Designing a minibinder for a bacterial thioredoxin-like protein

The target was a bacterial protein containing a thioredoxin-like fold, and the sequence used here may be just one domain of it. Its binding site, made of loops and parts of nearby helices, combined acidic side chains with tyrosines and other greasy residues.

Target sequence: MKSVLMFMMPTCPYCQQAFNWMDELKKENSKFSDVEMKIIDETVHPDIADRYDYYYVPTYYVDGVKVHEGVASKEIVKNVYETALK

The starting minibinder, 70 residues long: QMSEPSARRLIYRGVQAMQHGESHEYEVRMLRRNREVARKVFAEVRREEAGDPDFAAALDRLFEIVESNQ

Co-folded model of the target and the binder:
């Protein structure tokens, strides 16, 4: 099982949307809850964020590889979970 | 002190927000608070994106807003 790193900002409505889809997806498939999702608020941890090559939030990395950057969708978030489970 | 990568994120987000008719007030406020690093990174991004005229135009507008202190 791979680990997921998600960069976000609390004031970003697209990040709030992504969190809602994450919650929905975990309710729909309990195996998604087994995925270790590390959520980094870049305004609190800019030192961590500065190590990664992204500009837009939300951004997801799976085992250090960027799989999505920017405005998401439920399908995009589902794919992040599925990639981590491979 | 704001880092160069943090200023870079704010600049790209500010440009994107302007291009999509979205609010860029937060980005402007943070860049105004950090003018020294902001000016340096604006110049770097301007050189890097010189080949994209729509981005460069939006970047120039964002820079003007940040510098206007209004």
């Amino acid at each position: 099982m791979k680990s997921v790193l998600m960069f976000m900002m609390p004031t970003c409505p697209y990040c709030q949307q992504a969190f809602n889809w994450m919650d929905e997806l975990k309710k729909e498939n309990s195996k998604f809850s087994d995925v270790e999702m590390k959520i980094i608020d870049e305004t609190v941890h800019p030192d961590i964020a500065d190590r990664y090559d992204y500009y837009y939030v939300p951004t997801y990395y799976v085992d250090g590889v960027k799989v999505h950057e920017g405005v998401a969708s439920k399908e995009i978030v589902k794919n992040v979970y599925e990639t981590a489970l491979k | 002190q704001m880092s160069e990568p943090s200023a870079r994120r704010l600049i790209y987000r500010g440009v994107q927000a302007m291009q999509h008719g979205e609010s860029h007030e937060y980005e402007v406020r943070m860049l105004r608070r950090n003018r020294e690093v902001a000016r340096k990174v604006f110049a770097e991004v301007r050189r890097e994106e010189a080949g994209d005229p729509d981005f460069a135009a939006a970047l120039d507008r964002l820079f003007e807003i940040v510098e206007s202190n209004q």

The binder's first helix lay across the target's acidic E42 and D50 and its aromatic Y55 and Y56. The following loop reached the target's Y14, and the second helix met the target's M9. Each trial made replacements in the working design, meaning the best one so far. All structures and binding effects here were computed, and none has been tested experimentally.

Trial 1 made R9->H and Y12->L in the first helix. The binder's R9 had formed salt bridges with the target's E42 and D50 and rested against A49, Y54 and Y55, while Y12 leaned on the target's Y55 and Y56. This form was predicted to grip the target far less tightly. It had no reliable bound position. Histidine is shorter than arginine and usually uncharged, so lost salt bridges were a plausible cause, though either replacement could have contributed.

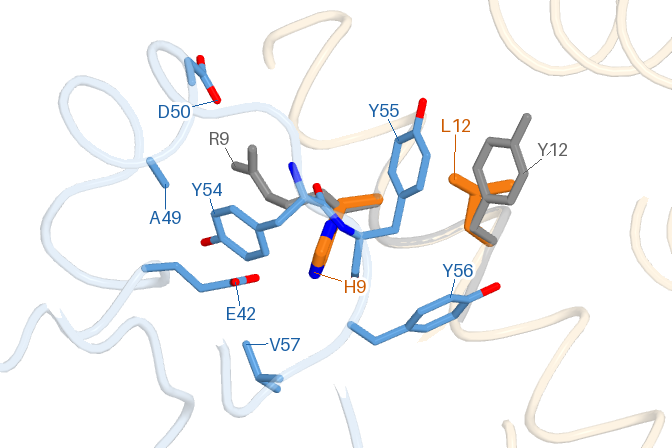
R9->H and Y12->L overlaid on the earlier pose near target E42, D50, Y55 and Y56, with old side chains gray, new ones orange and target residues blue. Dashes in these pictures mark polar contacts in a single prediction; the text follows the consensus of the predictions, so the two can differ.

Trial 2 made R8->K, at a first-helix position resting on the target's Y55. The predicted effect on binding was an improvement, and this became the working design. Lysine kept the positive charge and lay against the same ring, so the contacts did not explain the gain.

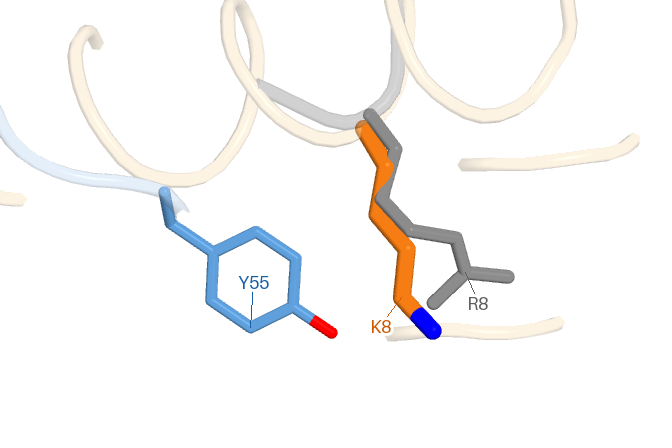
R8->K beside target Y55.

Trial 3 combined R9->H, Q16->V and E22->W. Besides the salt-bridging arginine, these replaced a first-helix glutamine touching the target's Y56 and a loop glutamate hydrogen-bonded to its Y14. With all three, affinity was expected to fall sharply. No dependable complex emerged, and suspicion fell on R9->H, shared with trial 1.

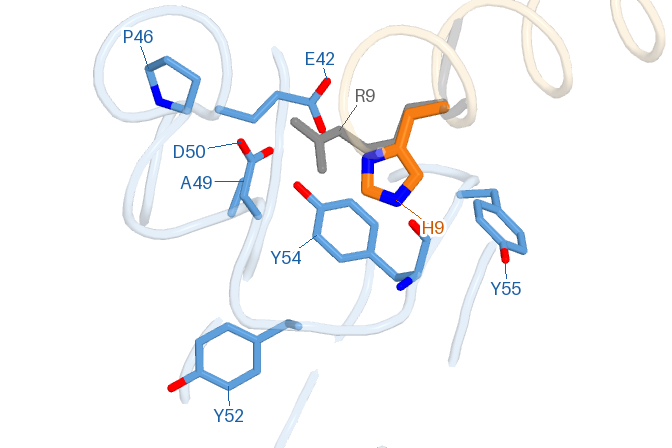
R9->H overlaid on the earlier pose near target E42, D50 and Y54.

Trial 4 brought K8->V, R13->I and Y26->N. The binder's K8 had touched target Y55, R13 had a salt bridge to target E42 and a hydrogen bond to the Y55 backbone, and Y26, in the second helix, grazed target M9 and T43. Relative to the working design, computed affinity was greatly lowered. The binder could not be placed with confidence. Isoleucine cannot make arginine's polar bonds, but its share of the loss was unknown.

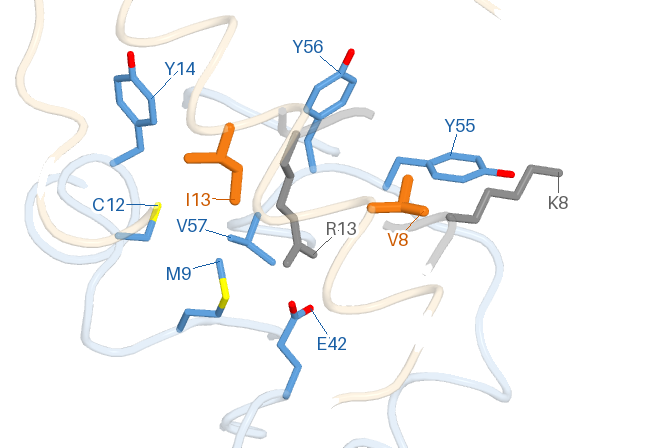
R13->I and K8->V near target M9, E42 and Y55.

Trial 5 made L10->I in the first helix, A57->R in the fourth and N69->D in the binder's tail. None of the old residues consistently touched the target. With these in place, the modelled binder appeared to match the working design, which was retained. The new residues made no lasting contact either, probably explaining the indifference.

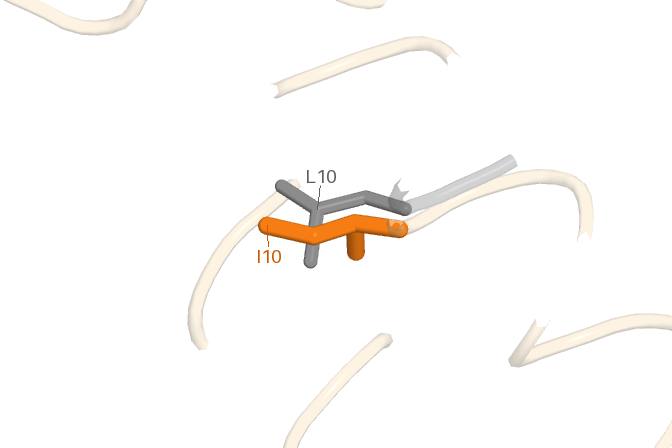
L10->I, with no target residue close enough to draw.

Trial 6 made Y12->F, Q16->Y and E22->K, where the old residues met the target's Y55 and Y56, its Y56, and its Y14, respectively. This form was predicted to grip about as tightly, and was not adopted. Both new rings preserved the packing, while K22 only brushed target Y14. The binder's Y12 hydroxyl and E22 hydrogen bond seemed dispensable, unless gains and losses had cancelled.

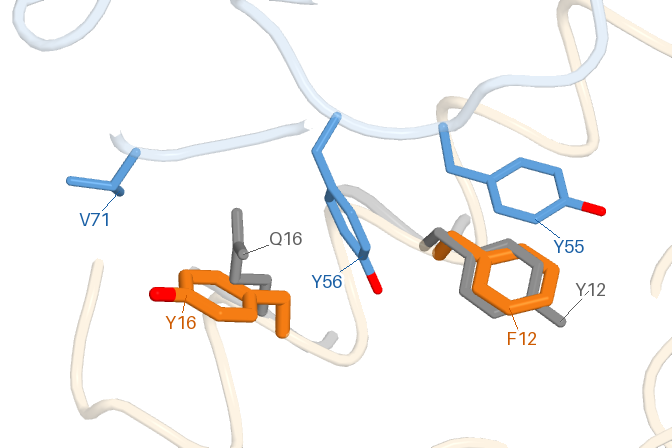
Y12->F and Q16->Y near target Y55, Y56 and V71.

Trial 7 combined S3->N, R9->L and R13->Y. S3, in the binder's opening loop, had hydrogen-bonded to target D50, and both arginines had paired with the acidic patch. The computed effect on binding was a large reduction. No convincing bound arrangement remained, plausibly because the target's E42 and D50 had lost their positive partners.

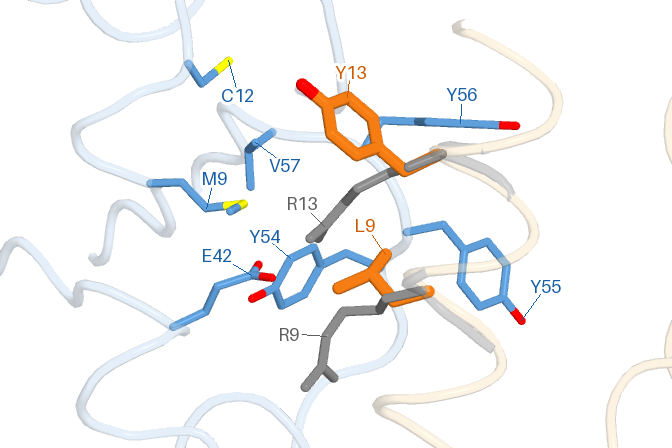
R9->L and R13->Y overlaid on the earlier pose near target E42, Y54 and Y55.

Trial 8 paired R9->H with Q16->W, changing the binder's link to target E42 and D50 and a contact with target Y56. For a binder carrying both, affinity was predicted to drop steeply. Its placement was again uncertain. R9->H had now fared badly with different companions each time, suggesting a common cause.

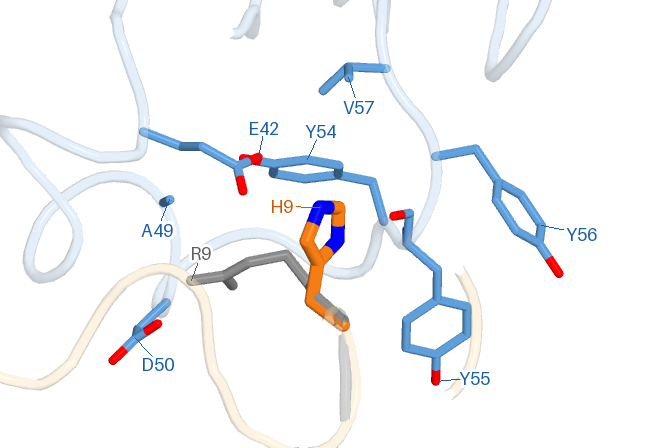
R9->H overlaid on the earlier pose near target E42, D50 and Y55.

Trial 9 made R13->Q and E22->L. The arginine had bonded to the target's E42 and Y55 backbone, and the glutamate to its Y14. Predicted affinity was greatly raised, and both replacements entered the working design. Q13 hydrogen-bonded to the arginine's former partners and also nestled against target M9. L22 covered the target's P13 and Y14, ring surfaces well suited to a greasy side chain. Elsewhere, the binder's K8 gained a hydrogen bond to target Y55, and its H20 both bonded to and pressed against target Y14. A closer overall fit seemed likely, though neither replacement could be credited alone.

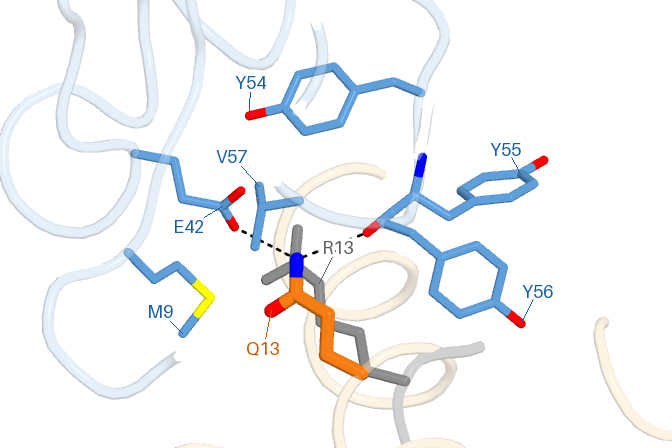
R13->Q near target M9, E42 and Y55.

Trial 10 made Y12->H, changing the ring that lay against the target's Y55 and Y56. With histidine in place, the modelled binder appeared to underperform the working design. H12 kept both contacts and added a hydrogen bond to target Y56. Perhaps that bond did not repay the cost of packing a smaller, more polar ring there.

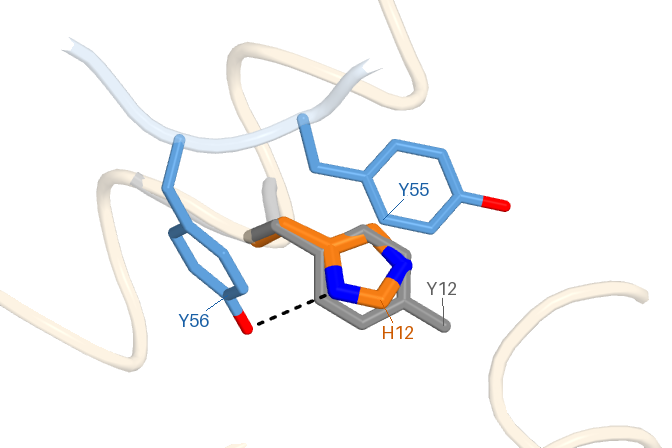
Y12->H beside target Y55 and Y56.

Trial 11 combined K8->R, Q13->R and E27->F. K8 had engaged target Y55, Q13 had met target M9, E42 and Y55, and E27, in the second helix, had skimmed target M9. This form was predicted to hold on far less tightly. It lacked a trustworthy bound position. Both arginines had been present in the starting complex, so their return did not obviously explain that, and F27 or the changed surroundings may have mattered.

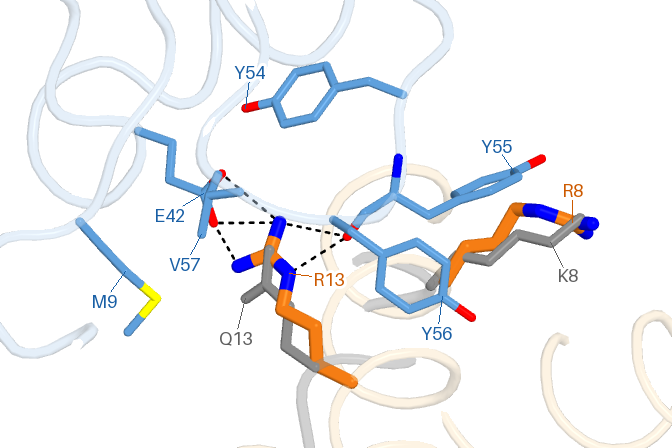
Q13->R and K8->R near target M9, E42 and Y55.

Trial 12 made K8->R and E25->D. The lysine had lain against target Y55 and hydrogen-bonded to it, while E25, in the second helix, had no regular target partner. The predicted effect was a large reduction in binding. R8 still touched the ring but lacked the hydrogen bond, and D25 stayed uninvolved. Together with trial 2, this pointed to a preference for lysine, although aspartate may also have weakened its helix.

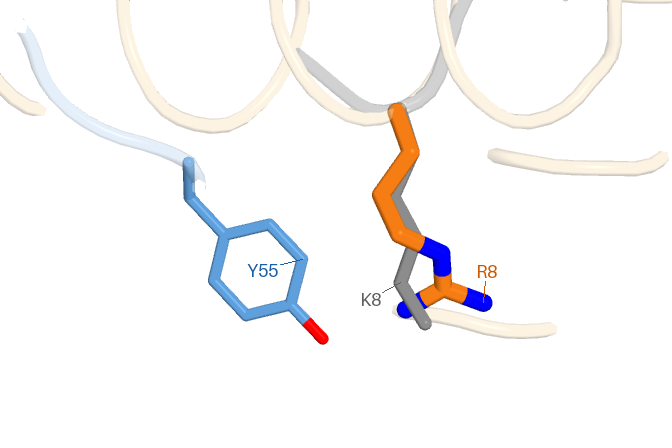
K8->R beside target Y55.

Trial 13 made Y26->D, replacing a second-helix ring that now rested on the target's M9 and T43. With aspartate there, affinity was expected to fall a long way. D26 hydrogen-bonded to target T11, but the ring's packing was gone, as was the contact between binder Q13 and target M9. A small charged group was probably poor cover for a greasy methionine.

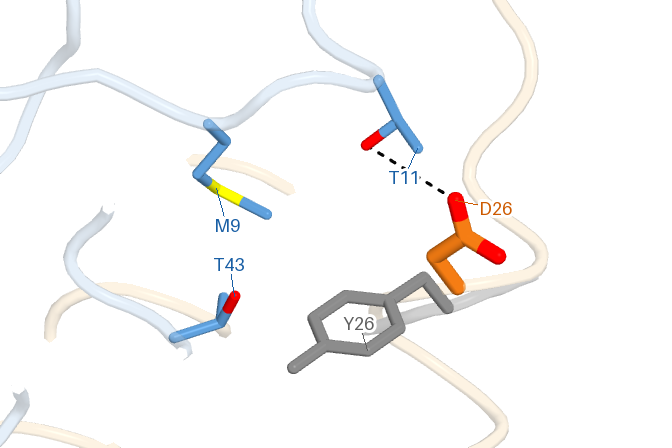
Y26->D near target M9, T11 and T43.

Trial 14 brought Y12->H and A17->F in the first helix and A56->S in the fourth. The tyrosine had touched target Y55 and Y56, and neither alanine had a persistent target contact. Computed affinity was raised, and all three joined the working design. H12 again added a hydrogen bond to target Y56, F17 reached the target's C12 and Y14, and S56 stayed out of the interface. Since Y12->H alone had been unfavorable, the new hydrophobic contact from F17 was the likeliest benefit, though it was not tested separately.

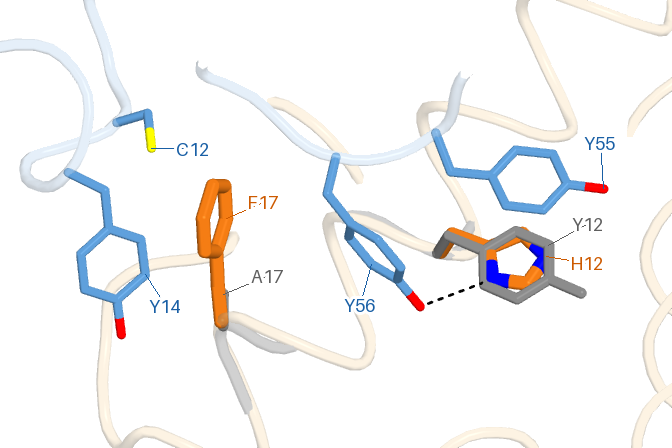
Y12->H and A17->F near target C12, Y14, Y55 and Y56.

Trial 15 made R9->L alone, at the residue bridging the target's E42 and D50. With leucine in place, the modelled binder fell far short of the working design. No credible complex was found. This isolated the importance of R9, whose charge and reach a short, nonpolar side chain presumably could not replace.

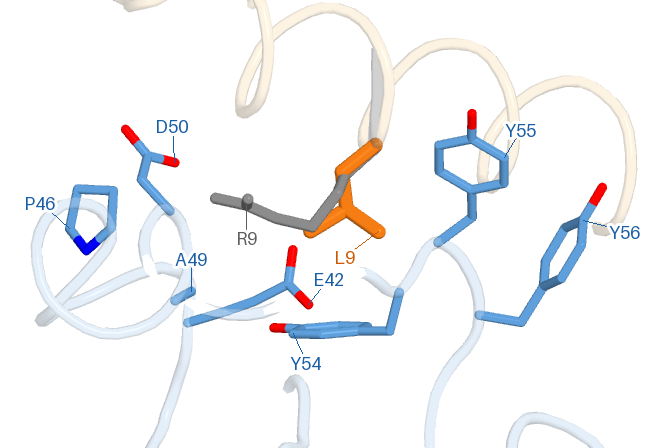
R9->L overlaid on the earlier pose near target E42, A49 and D50.

Trial 16 paired K8->Q with F55->E. K8 had bonded to target Y55, while the binder's F55, in the fourth helix, only grazed target Y56. This form was predicted to grip much less tightly. Q8 touched target Y55 without the hydrogen bond, and E55 made no stable target contact. The binder's H12 lost its bond to target Y56, and its Q16 took up packing against target Y14 as H20 lost it. Swapping a greasy ring for a charge might have disturbed the binder's own fold, but the two effects could not be separated.

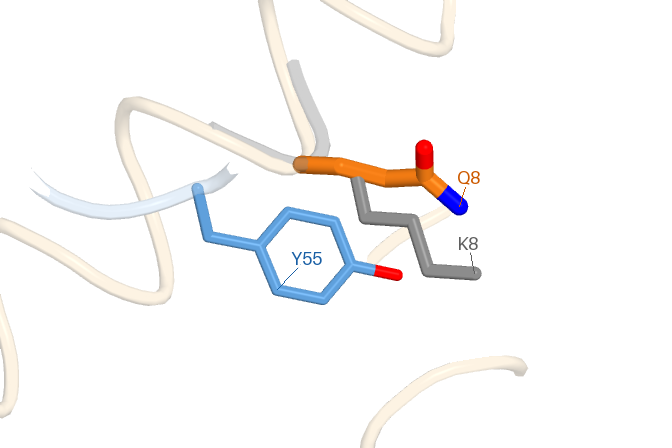
K8->Q beside target Y55.

Trial 17 made F17->Y, adding a hydroxyl to the ring lying on the target's C12 and Y14. The computed effect was roughly neutral, so phenylalanine stayed. Y17 kept the same partners, suggesting that the ring mattered most. The binder lost K8's hydrogen bond and R9's packing with target Y55, along with Q13's packing on target M9, at no clear cost.

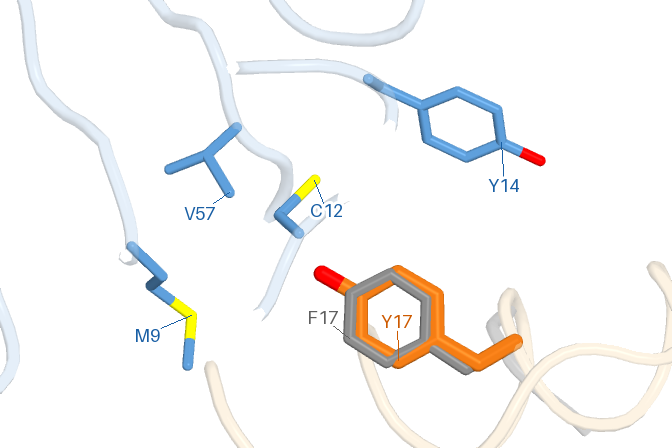
F17->Y near target C12 and Y14.

Trial 18 made H12->D, where histidine had sat against the target's Y55 and Y56 and hydrogen-bonded to the latter. For a binder carrying aspartate, affinity was predicted to fall steeply. Its bound position could not be established. Losing the ring and putting a negative charge against aromatic surfaces were both plausible causes.

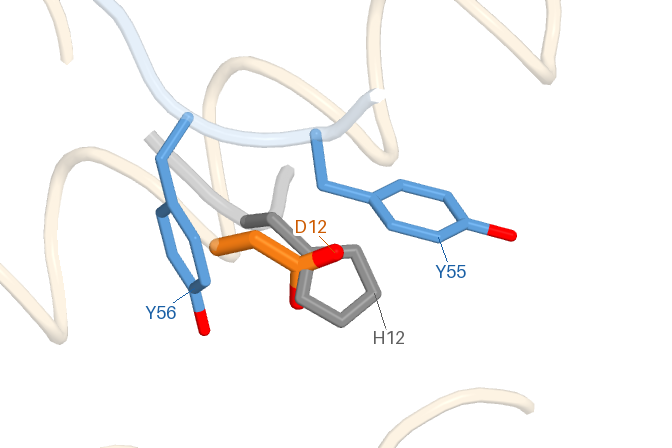
H12->D beside target Y55 and Y56.

The best design overall came from trial 14 and was predicted to bind far better than the start. It carried R8->K, Y12->H, R13->Q, A17->F, E22->L and A56->S.

Final sequence: QMSEPSAKRLIHQGVQFMQHGLSHEYEVRMLRRNREVARKVFAEVRREEAGDPDFSAALDRLFEIVESNQ

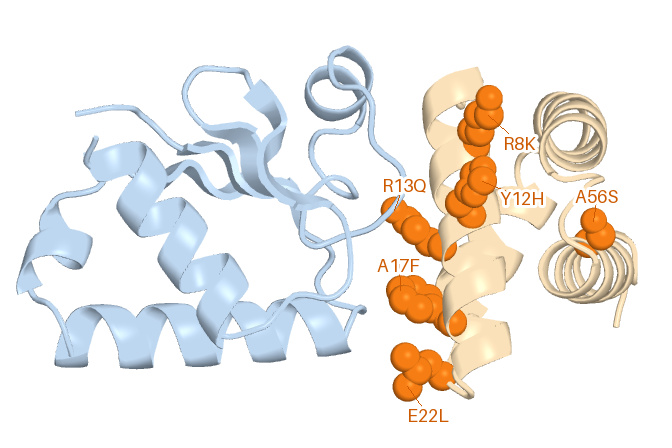
The final complex, with the target pale blue, the binder pale orange and side chains that differ from the start as orange spheres.

The predictions favored a binder anchored by arginine at position 9, paired with the target's E42 and D50, with the binder's S3, P5 and S6 also gathered around D50. Against the target's Y55 and Y56, they favored lysine at position 8 and a ring at 12, where tyrosine beat histidine in the direct comparison. Glutamine at 13, bonding to the target's E42 and Y55 backbone, was favored together with leucine at 22. That leucine, an aromatic ring at 17 and the binder's H20 covered the target's C12, P13 and Y14, while tyrosine at 26 covered its M9 and T43.

The clearest things to avoid were giving up the binder's R9 and putting aspartate at position 12 or 26. An extra hydrogen bond did not by itself promise better predicted binding. The favored designs supplied polar partners for the target's acids and kept rings or greasy side chains against its tyrosines and methionine.